# Fitting a minibinder to an archaeal HxlR-type protein

How can a small helical protein cover a stretch of oily side chains that is interspersed with charged ones? This site on an archaeal HTH hxlR-type domain-containing protein poses that problem for a 73-residue minibinder. All structures and binding outcomes here are computed from modelled interfaces rather than measured.

Target sequence: MGISEGEDLNKNEQRRISNRTRACMIEYGNLTICIDPSISILKVLGKKYTILILALLGNNIQKKNFNEILKDIPFSSATAISSRLKELISLGLVSRDENQTITYSLTDYGKLIRKDLKPLLEHIGEFV

Starting binder: NEHEAKVGELFGSLRTLFHTIVKPTPTPNKEEILAIVDKVVDELAEEFKAAESKDPMETTLETFGIFMDALAD

Folding the sequences together gives this model.
């Protein structure tokens, strides 16, 4: 239902392929998530650091703060990691908790995506 | 032979990931959407078997785009 601006004003009526605004709302358990059609989950999965962040957040049951994430990903920058986290939160893969300190963890949907990404990456690496 | 097995494993993992992305969607046509996913994956796997020079990461990303366009219909 809710659609960010951007591309939905292009060429209407004749172009079903260009009408991508319908993929906004998904539900998983008690979560309802709006996906911006211009930033699909698939495009974000291909960006730098995304898979490392998902792997890092899925390695234990404890939440991590931003500095712990930044420290565990060498050669990264605070700006790049912050941008990825914002995108992952917007996609419903990462949850930001603001109890006493700001921490990050995978949602149930994020855990399912991480589980499927691991064998995919292993098979890509087998193409030598 | 070995190439075909590796291609099958790669695209099987892609199919599983696409199913995970789609399954939480609250749409009455979920099974039709998953059938489209399976068809696209099978077609791309056959093309990949014939073209040994394709980059598997680039092909994965192109498959994501094709899948999203098909869902828009």
């Amino acid at each position: 239902m809710g659609i960010s601006e951007g591309e939905d004003l292009n060429k209407n009526e004749q172009r079903r392929i260009s009408n991508r605004t319908r993929a906004c709302m998904i539900e998983y358990g008690n979560l309802t998530i709006c996906i911006d059609p211009s930033i699909s989950i698939l495009k974000v999965l291909g960006k730098k650091y995304t898979i490392l962040i998902l792997a890092l957040l899925g390695n234990n049951i404890q939440k991590k703060n931003f500095n712990e994430i930044l420290k565990d990903i060498p050669f990264s920058s605070a700006t790049a990691i912050s941008s990825r986290l914002k995108e992952l939160i917007s996609l419903g893969l990462v949850s930001r908790d603001e109890n006493q300190t700001i921490t990050y963890s995978l949602t149930d949907y994020g855990k399912l995506i991480r589980k499927d990404l691991k064998p995919l990456l292993e098979h890509i690496g087998e193409f030598v | 032979n070995e190439h075909e097995a590796k291609v099958g494993e790669l695209f099987g993992s892609l199919r599983t990931l696409f199913h995970t992305i789609v399954k939480p969607t609250p749409t009455p046509n979920k099974e039709e959407i998953l059938a489209i996913v399976d068809k696209v994956v099978d077609e791309l796997a056959e093309e990949f078997k014939a073209a040994e020079s394709k980059d598997p990461m680039e092909t994965t990303l192109e498959t994501f785009g094709i899948f999203m366009d098909a869902l828009a219909d």

Each mutant is built on the running best and compared with it. Mutated residues always belong to the binder.

## Helices 3 and 1

Binder Met68, in helix 3, rests against target Leu42. Would Met68 to Ala be considered an affinity-maturing mutation?

Prediction: Yes, it matures modelled affinity and is kept. Ala68 meets target Lys43 instead, and the smaller side chain may let the helix settle more comfortably.

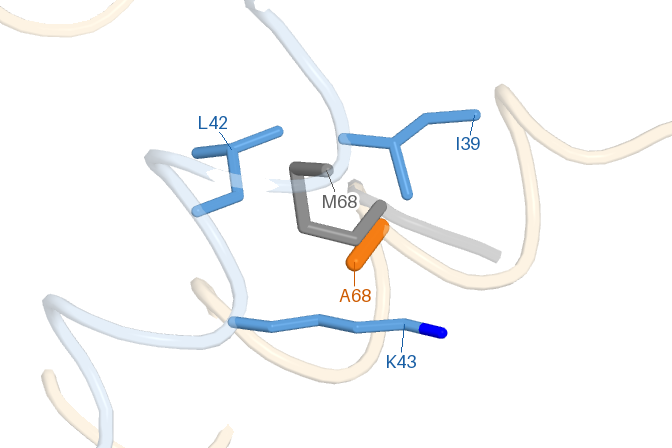
Met68 to Ala with target Ile39, Leu42 and Lys43, the old binder laid onto the new pose (old side chain gray, new orange, target blue). Dashes in these pictures mark polar contacts in a single prediction; the discussion ignores those that don't recur across predictions.

In helix 1, Ile21 touches target Ser38, Ile41 and Ile113, and its backbone hydrogen-bonds to target Tyr109. How does Ile21 to Tyr change binding?

Prediction: It severely erodes computed binding, so Ile21 stays. The mutant cannot be placed reliably on the target, perhaps because the ring is too large for this niche.

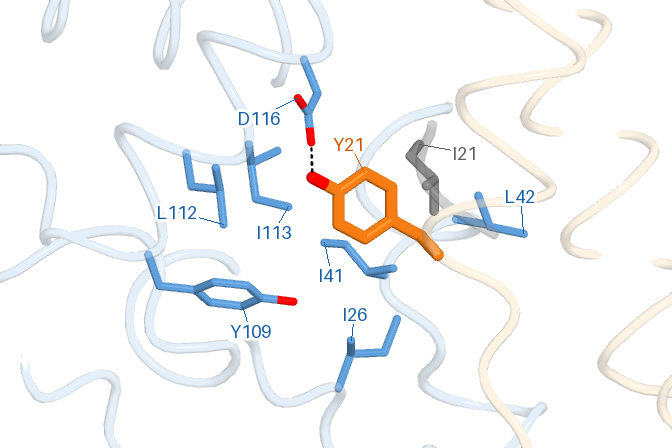
Ile21 to Tyr among target Ile41, Leu42, Tyr109 and Ile113.

Thr16, also in helix 1, only grazes target Asp116. Would the Thr16 to Lys mutant be preferred over the running best?

Prediction: No, neither is expected to bind better, and Thr16 stays. Lys16 forms a salt bridge with target Asp116, while binder Thr25 and Thr27 gain hydrogen bonds. The cost of shedding water may cancel these gains.

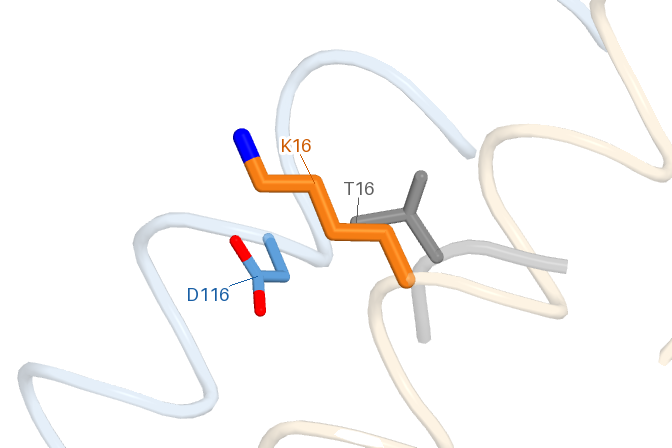
Thr16 to Lys beside target Asp116.

Ile21 to Gly removes the side chain lying against target Ser38, Ile41 and Ile113. Does this mature affinity?

Prediction: No, modelled affinity falls sharply, no dependable pose emerges, and Ile21 is retained. Together with the tyrosine result, this suggests a need for a medium-sized nonpolar group, though glycine may also loosen the helix.

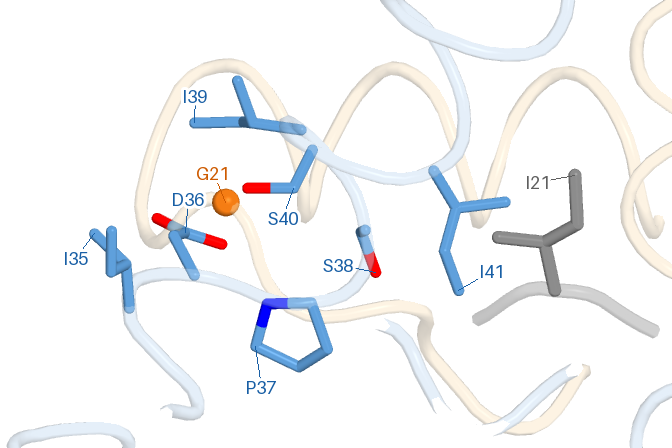
Ile21 to Gly, laid onto the earlier pose, with target Ile35 through Ile41.

In helix 1, Glu9 touches target His123 and sits near the like charge of target Glu126, while Leu14 contacts target Leu120. What do Glu9 to Arg and Leu14 to Met together do to binding?

Prediction: They boost computed binding, and both are carried forward. Each keeps its packing partner, and Arg9 adds a salt bridge to target Glu126. Turning repulsion into attraction is a plausible reason, but neither mutation is tested alone.

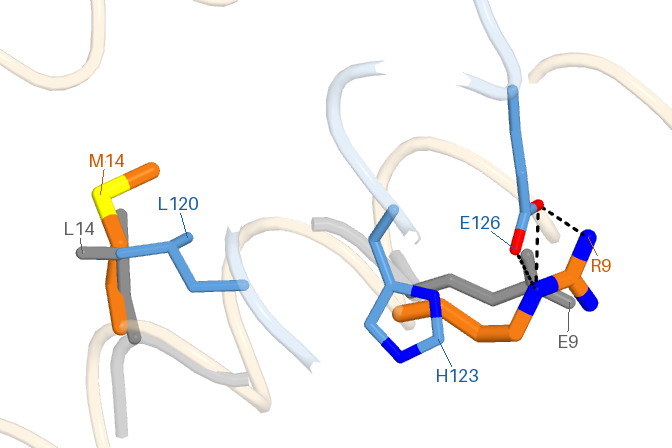
Glu9 to Arg and Leu14 to Met with target Leu120, His123 and Glu126.

## Helix 3 and its flanking loops

Phe64 in helix 3 lies against target Leu42 and Leu45, whereas the terminal Asp73 has no lasting contact. Would a mutant with Phe64 to Ile and Asp73 to Gln be preferred?

Prediction: Yes, it is expected to bind better and becomes the running best. Ile64 keeps both leucines and adds target Gly46, while Gln73 remains unengaged. Binder Leu17 and Phe67 pick up target Leu45 and Leu42 respectively, and binder Pro26 loses target Cys24. The helices may nest more closely, though the credit cannot be divided between the mutations.

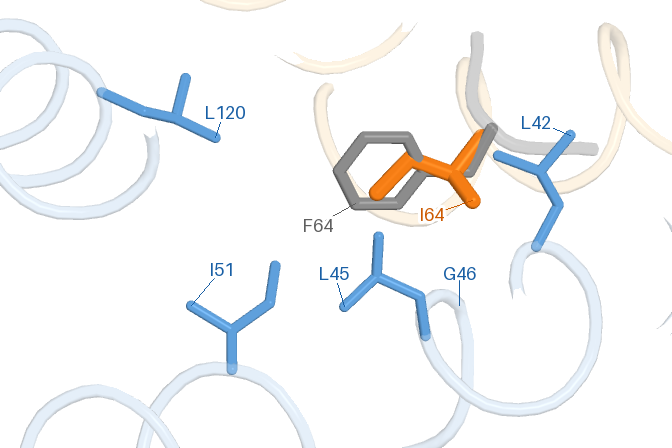
Phe64 to Ile with target Leu42, Leu45 and Gly46.

Lys54, in the loop before helix 3, has no consistent partner on the target. Is Lys54 to Ile affinity-maturing?

Prediction: Yes, modelled affinity rises, and Ile54 is kept. It settles against target Phe127, which binder Phe48 no longer touches. A nonpolar side chain probably covers that ring better than lysine can.

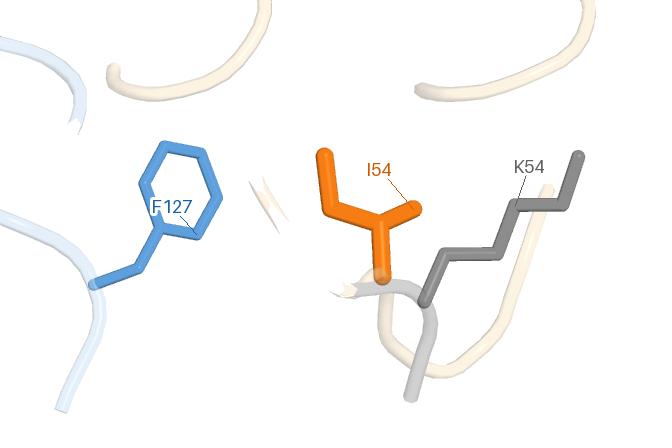
Lys54 to Ile beside target Phe127, the old binder laid onto the new pose.

Pro56, early in helix 3, contacts target Ile124 and Phe127. How does Pro56 to Val affect binding?

Prediction: It greatly erodes computed binding, so Pro56 stays. Val56 touches the same residues, but the binder shifts and its Leu10 loses target His123. Proline's rigid ring may set the geometry of this corner.

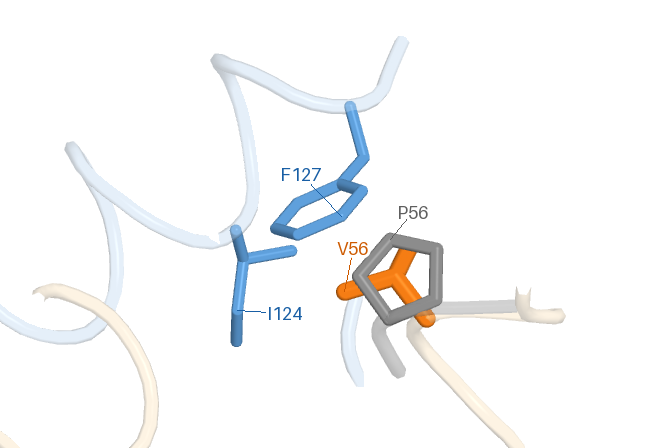
Pro56 to Val with target Ile124 and Phe127, the old binder laid onto the new pose.

Binder Ile64 sits against target Leu42 and Leu45. Would the Ile64 to Met mutant be the better choice for engaging the target?

Prediction: No, the running best is expected to bind better and stands. Met64 touches target Leu45, Gly46 and Ile51 but gives up Leu42. A compact, branched side chain seems to fit better than a long, flexible one.

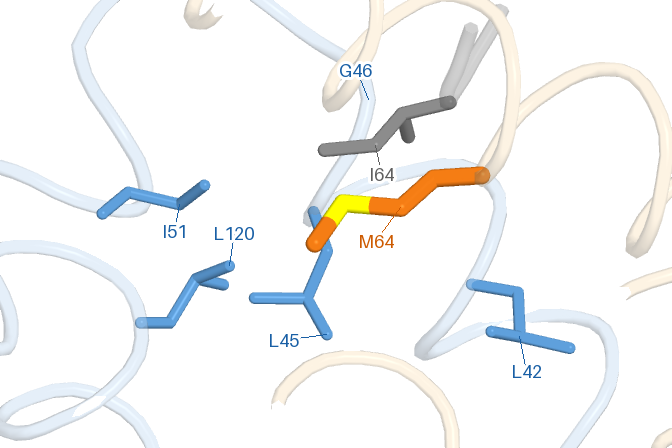
Ile64 to Met with target Leu42, Leu45, Gly46 and Ile51.

## The end of helix 1 and helix 2

Pro24 closes helix 1 and leans on target Tyr109. Would Pro24 to Thr count as affinity maturation?

Prediction: Yes, it improves modelled affinity and is carried forward. Thr24 keeps the contact and hydrogen-bonds to target Tyr109. That bond may outweigh the losses nearby: binder Ile21 gives up its backbone bond to the same tyrosine, and both it and binder Thr20 leave target Ile113.

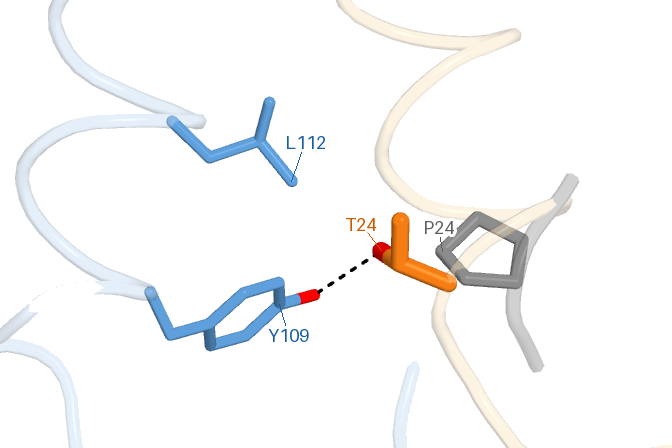
Pro24 to Thr with target Tyr109 and Leu112.

Ile33 in helix 2 only brushes target Asp36. How does Ile33 to Lys change binding?

Prediction: It boosts computed binding and is kept. Lys33 forms a salt bridge with target Asp36, which also gains a hydrogen bond from binder Thr27. Binder Thr24 and Thr25 reach target Leu112 and Ser38 respectively. A positive charge likely suits this acidic spot better than a hydrocarbon.

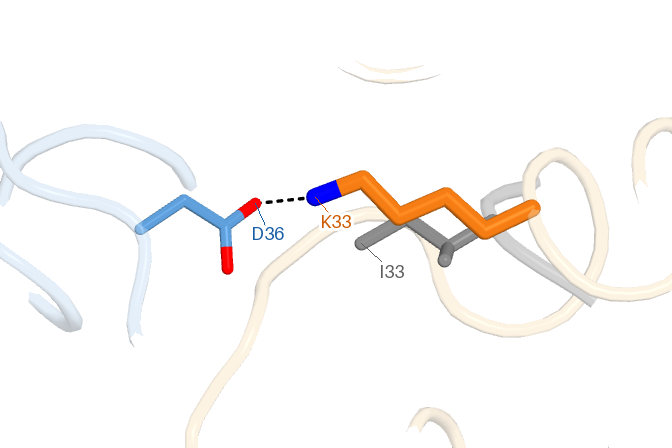
Ile33 to Lys beside target Asp36.

## The face of helix 3

Binder Thr60 contacts target Leu120. Would Thr60 to Val, which trades a hydroxyl for a methyl, be preferred?

Prediction: No, neither is expected to bind better, so Thr60 stays. Val60 additionally reaches target Ile124, but the two similar shapes appear interchangeable.

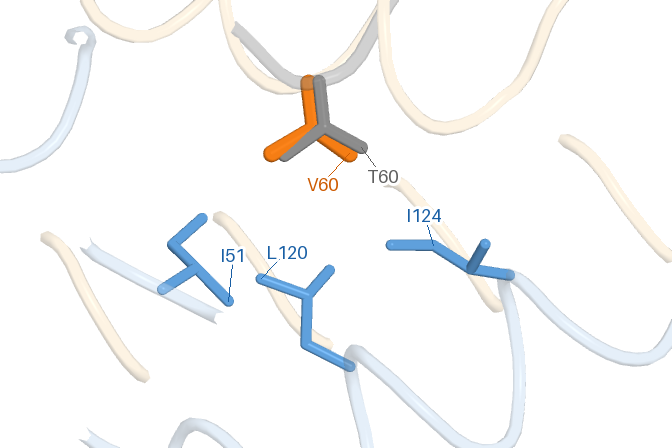
Thr60 to Val with target Ile51, Leu120 and Ile124.

Thr60 to Asp replaces that same neighbor of target Leu120 with an acid. Does it mature affinity?

Prediction: No, it erodes modelled affinity and is dropped. Asp60 still touches the leucine, where a charge probably pays a price for losing water that threonine and valine avoid.

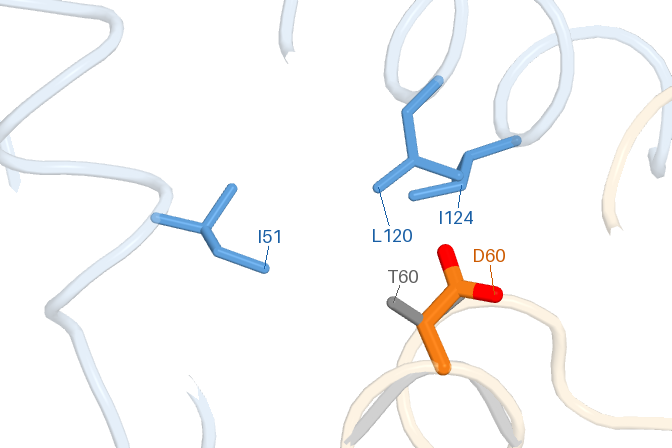
Thr60 to Asp with target Ile51, Leu120 and Ile124.

Binder Phe67 rests on target Leu42, and Ala68 now just skims target Ile39, Leu42 and Lys43. How do Phe67 to Tyr and Ala68 to Val together alter binding?

Prediction: They leave computed binding as is, and neither is kept. Tyr67 holds the same contact and Val68 engages target Leu42 and Lys43, but binder Met14 loses target Leu120. Gains and losses may balance.

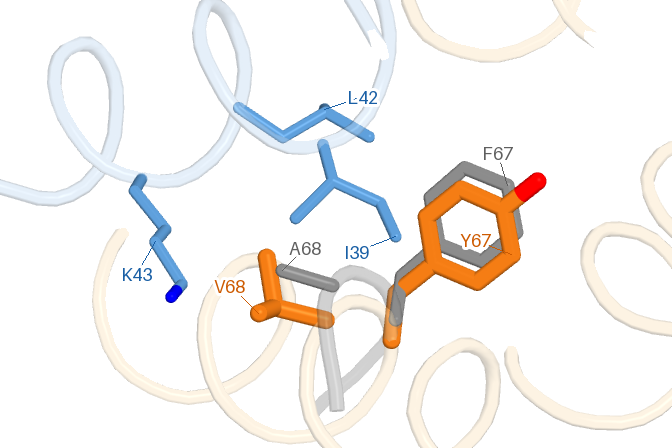
Phe67 to Tyr and Ala68 to Val with target Ile39, Leu42 and Lys43.

## The rim and center of the interface

Pro28, in the loop after helix 1, makes no regular contact with the target. Would the Pro28 to Glu mutant be favored?

Prediction: No, expected binding is about equal, and Pro28 remains. Glu28 only grazes target Ala23, probably too lightly to matter.

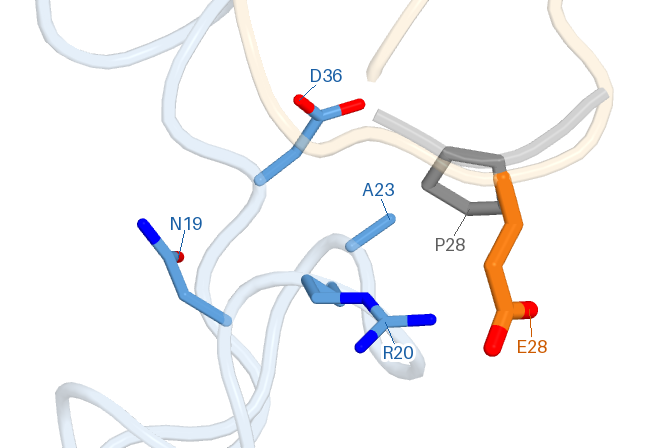
Pro28 to Glu with target Asn19, Arg20, Ala23 and Asp36.

In helix 3, Ile64 contacts target Leu42, Leu45 and Gly46, and Leu71 contacts target Ile39. Is Ile64 to Met combined with Leu71 to Phe affinity-maturing?

Prediction: No, modelled affinity stays flat, and the pair is set aside. Binder Met64 and Phe67 lose target Leu42, while Phe71 spreads across target Ser38, Ile39 and Leu42. The ring may offset the cost of methionine, although Met64 alone was tried on an earlier running best.

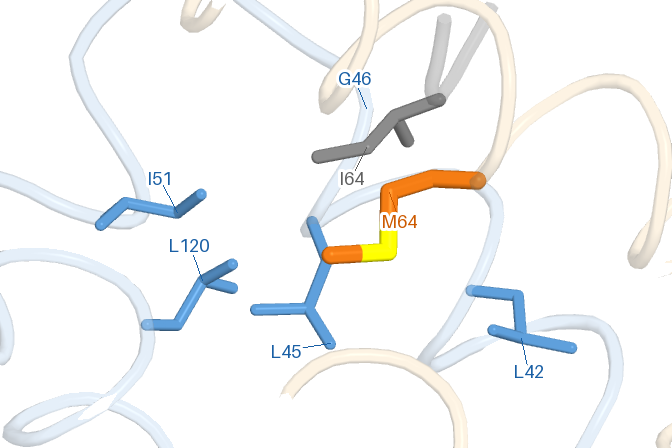
Ile64 to Met with target Leu42, Leu45, Gly46 and Ile51.

Lys6, early in helix 1, lies against target Glu126 and Phe127. What does Lys6 to Ile do to binding?

Prediction: It leaves computed binding about the same, so Lys6 stays. Ile6 keeps both contacts, though a backbone hydrogen bond between binder Arg9 and target His123 disappears. The charge at position 6 seems dispensable.

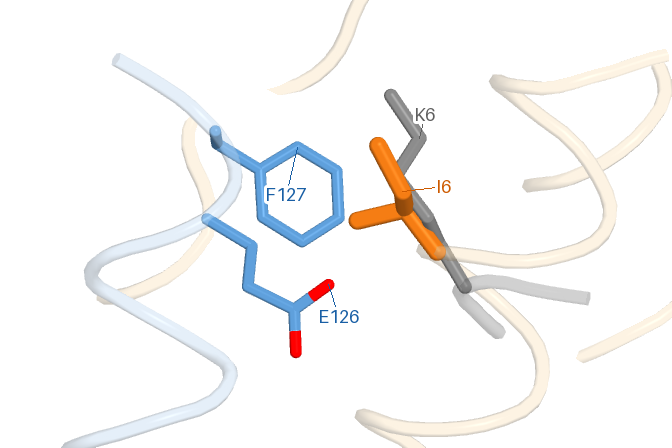
Lys6 to Ile with target Glu126 and Phe127.

## The whole interface

The overall best carries Arg9, Met14, Thr24, Lys33, Ile54, Ile64, Ala68 and Gln73. It is predicted to bind far better than the starting binder, with a confidently modelled interface.

Final binder: NEHEAKVGRLFGSMRTLFHTIVKTTPTPNKEEKLAIVDKVVDELAEEFKAAESIDPMETTLETIGIFADALAQ

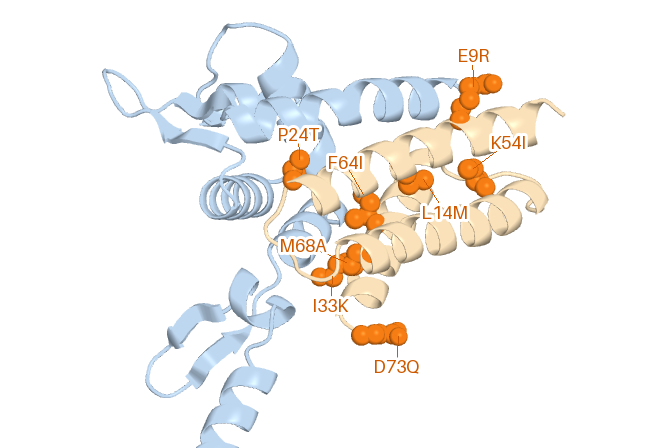
The final complex, with the target pale blue, the binder pale orange and side chains that differ from the start as orange spheres.

The predictions favor a closely fitted nonpolar center: binder Ile21 against target Ile41 and Leu42, binder Ile64 against target Leu42, Leu45 and Gly46, and a small residue at binder position 68. Target Phe127 is well served by binder Leu10, Ile54 and the rigid Pro56.

Around that center, they favor complementary polar groups: binder Lys33 for target Asp36, binder Thr24 for target Tyr109 and, less certainly, binder Arg9 for target Glu126. An added salt bridge does not always pay, as binder Lys16 shows. On the binder, they advise against tyrosine or glycine at 21, valine at 56, aspartate at 60 and a lone change to methionine at 64.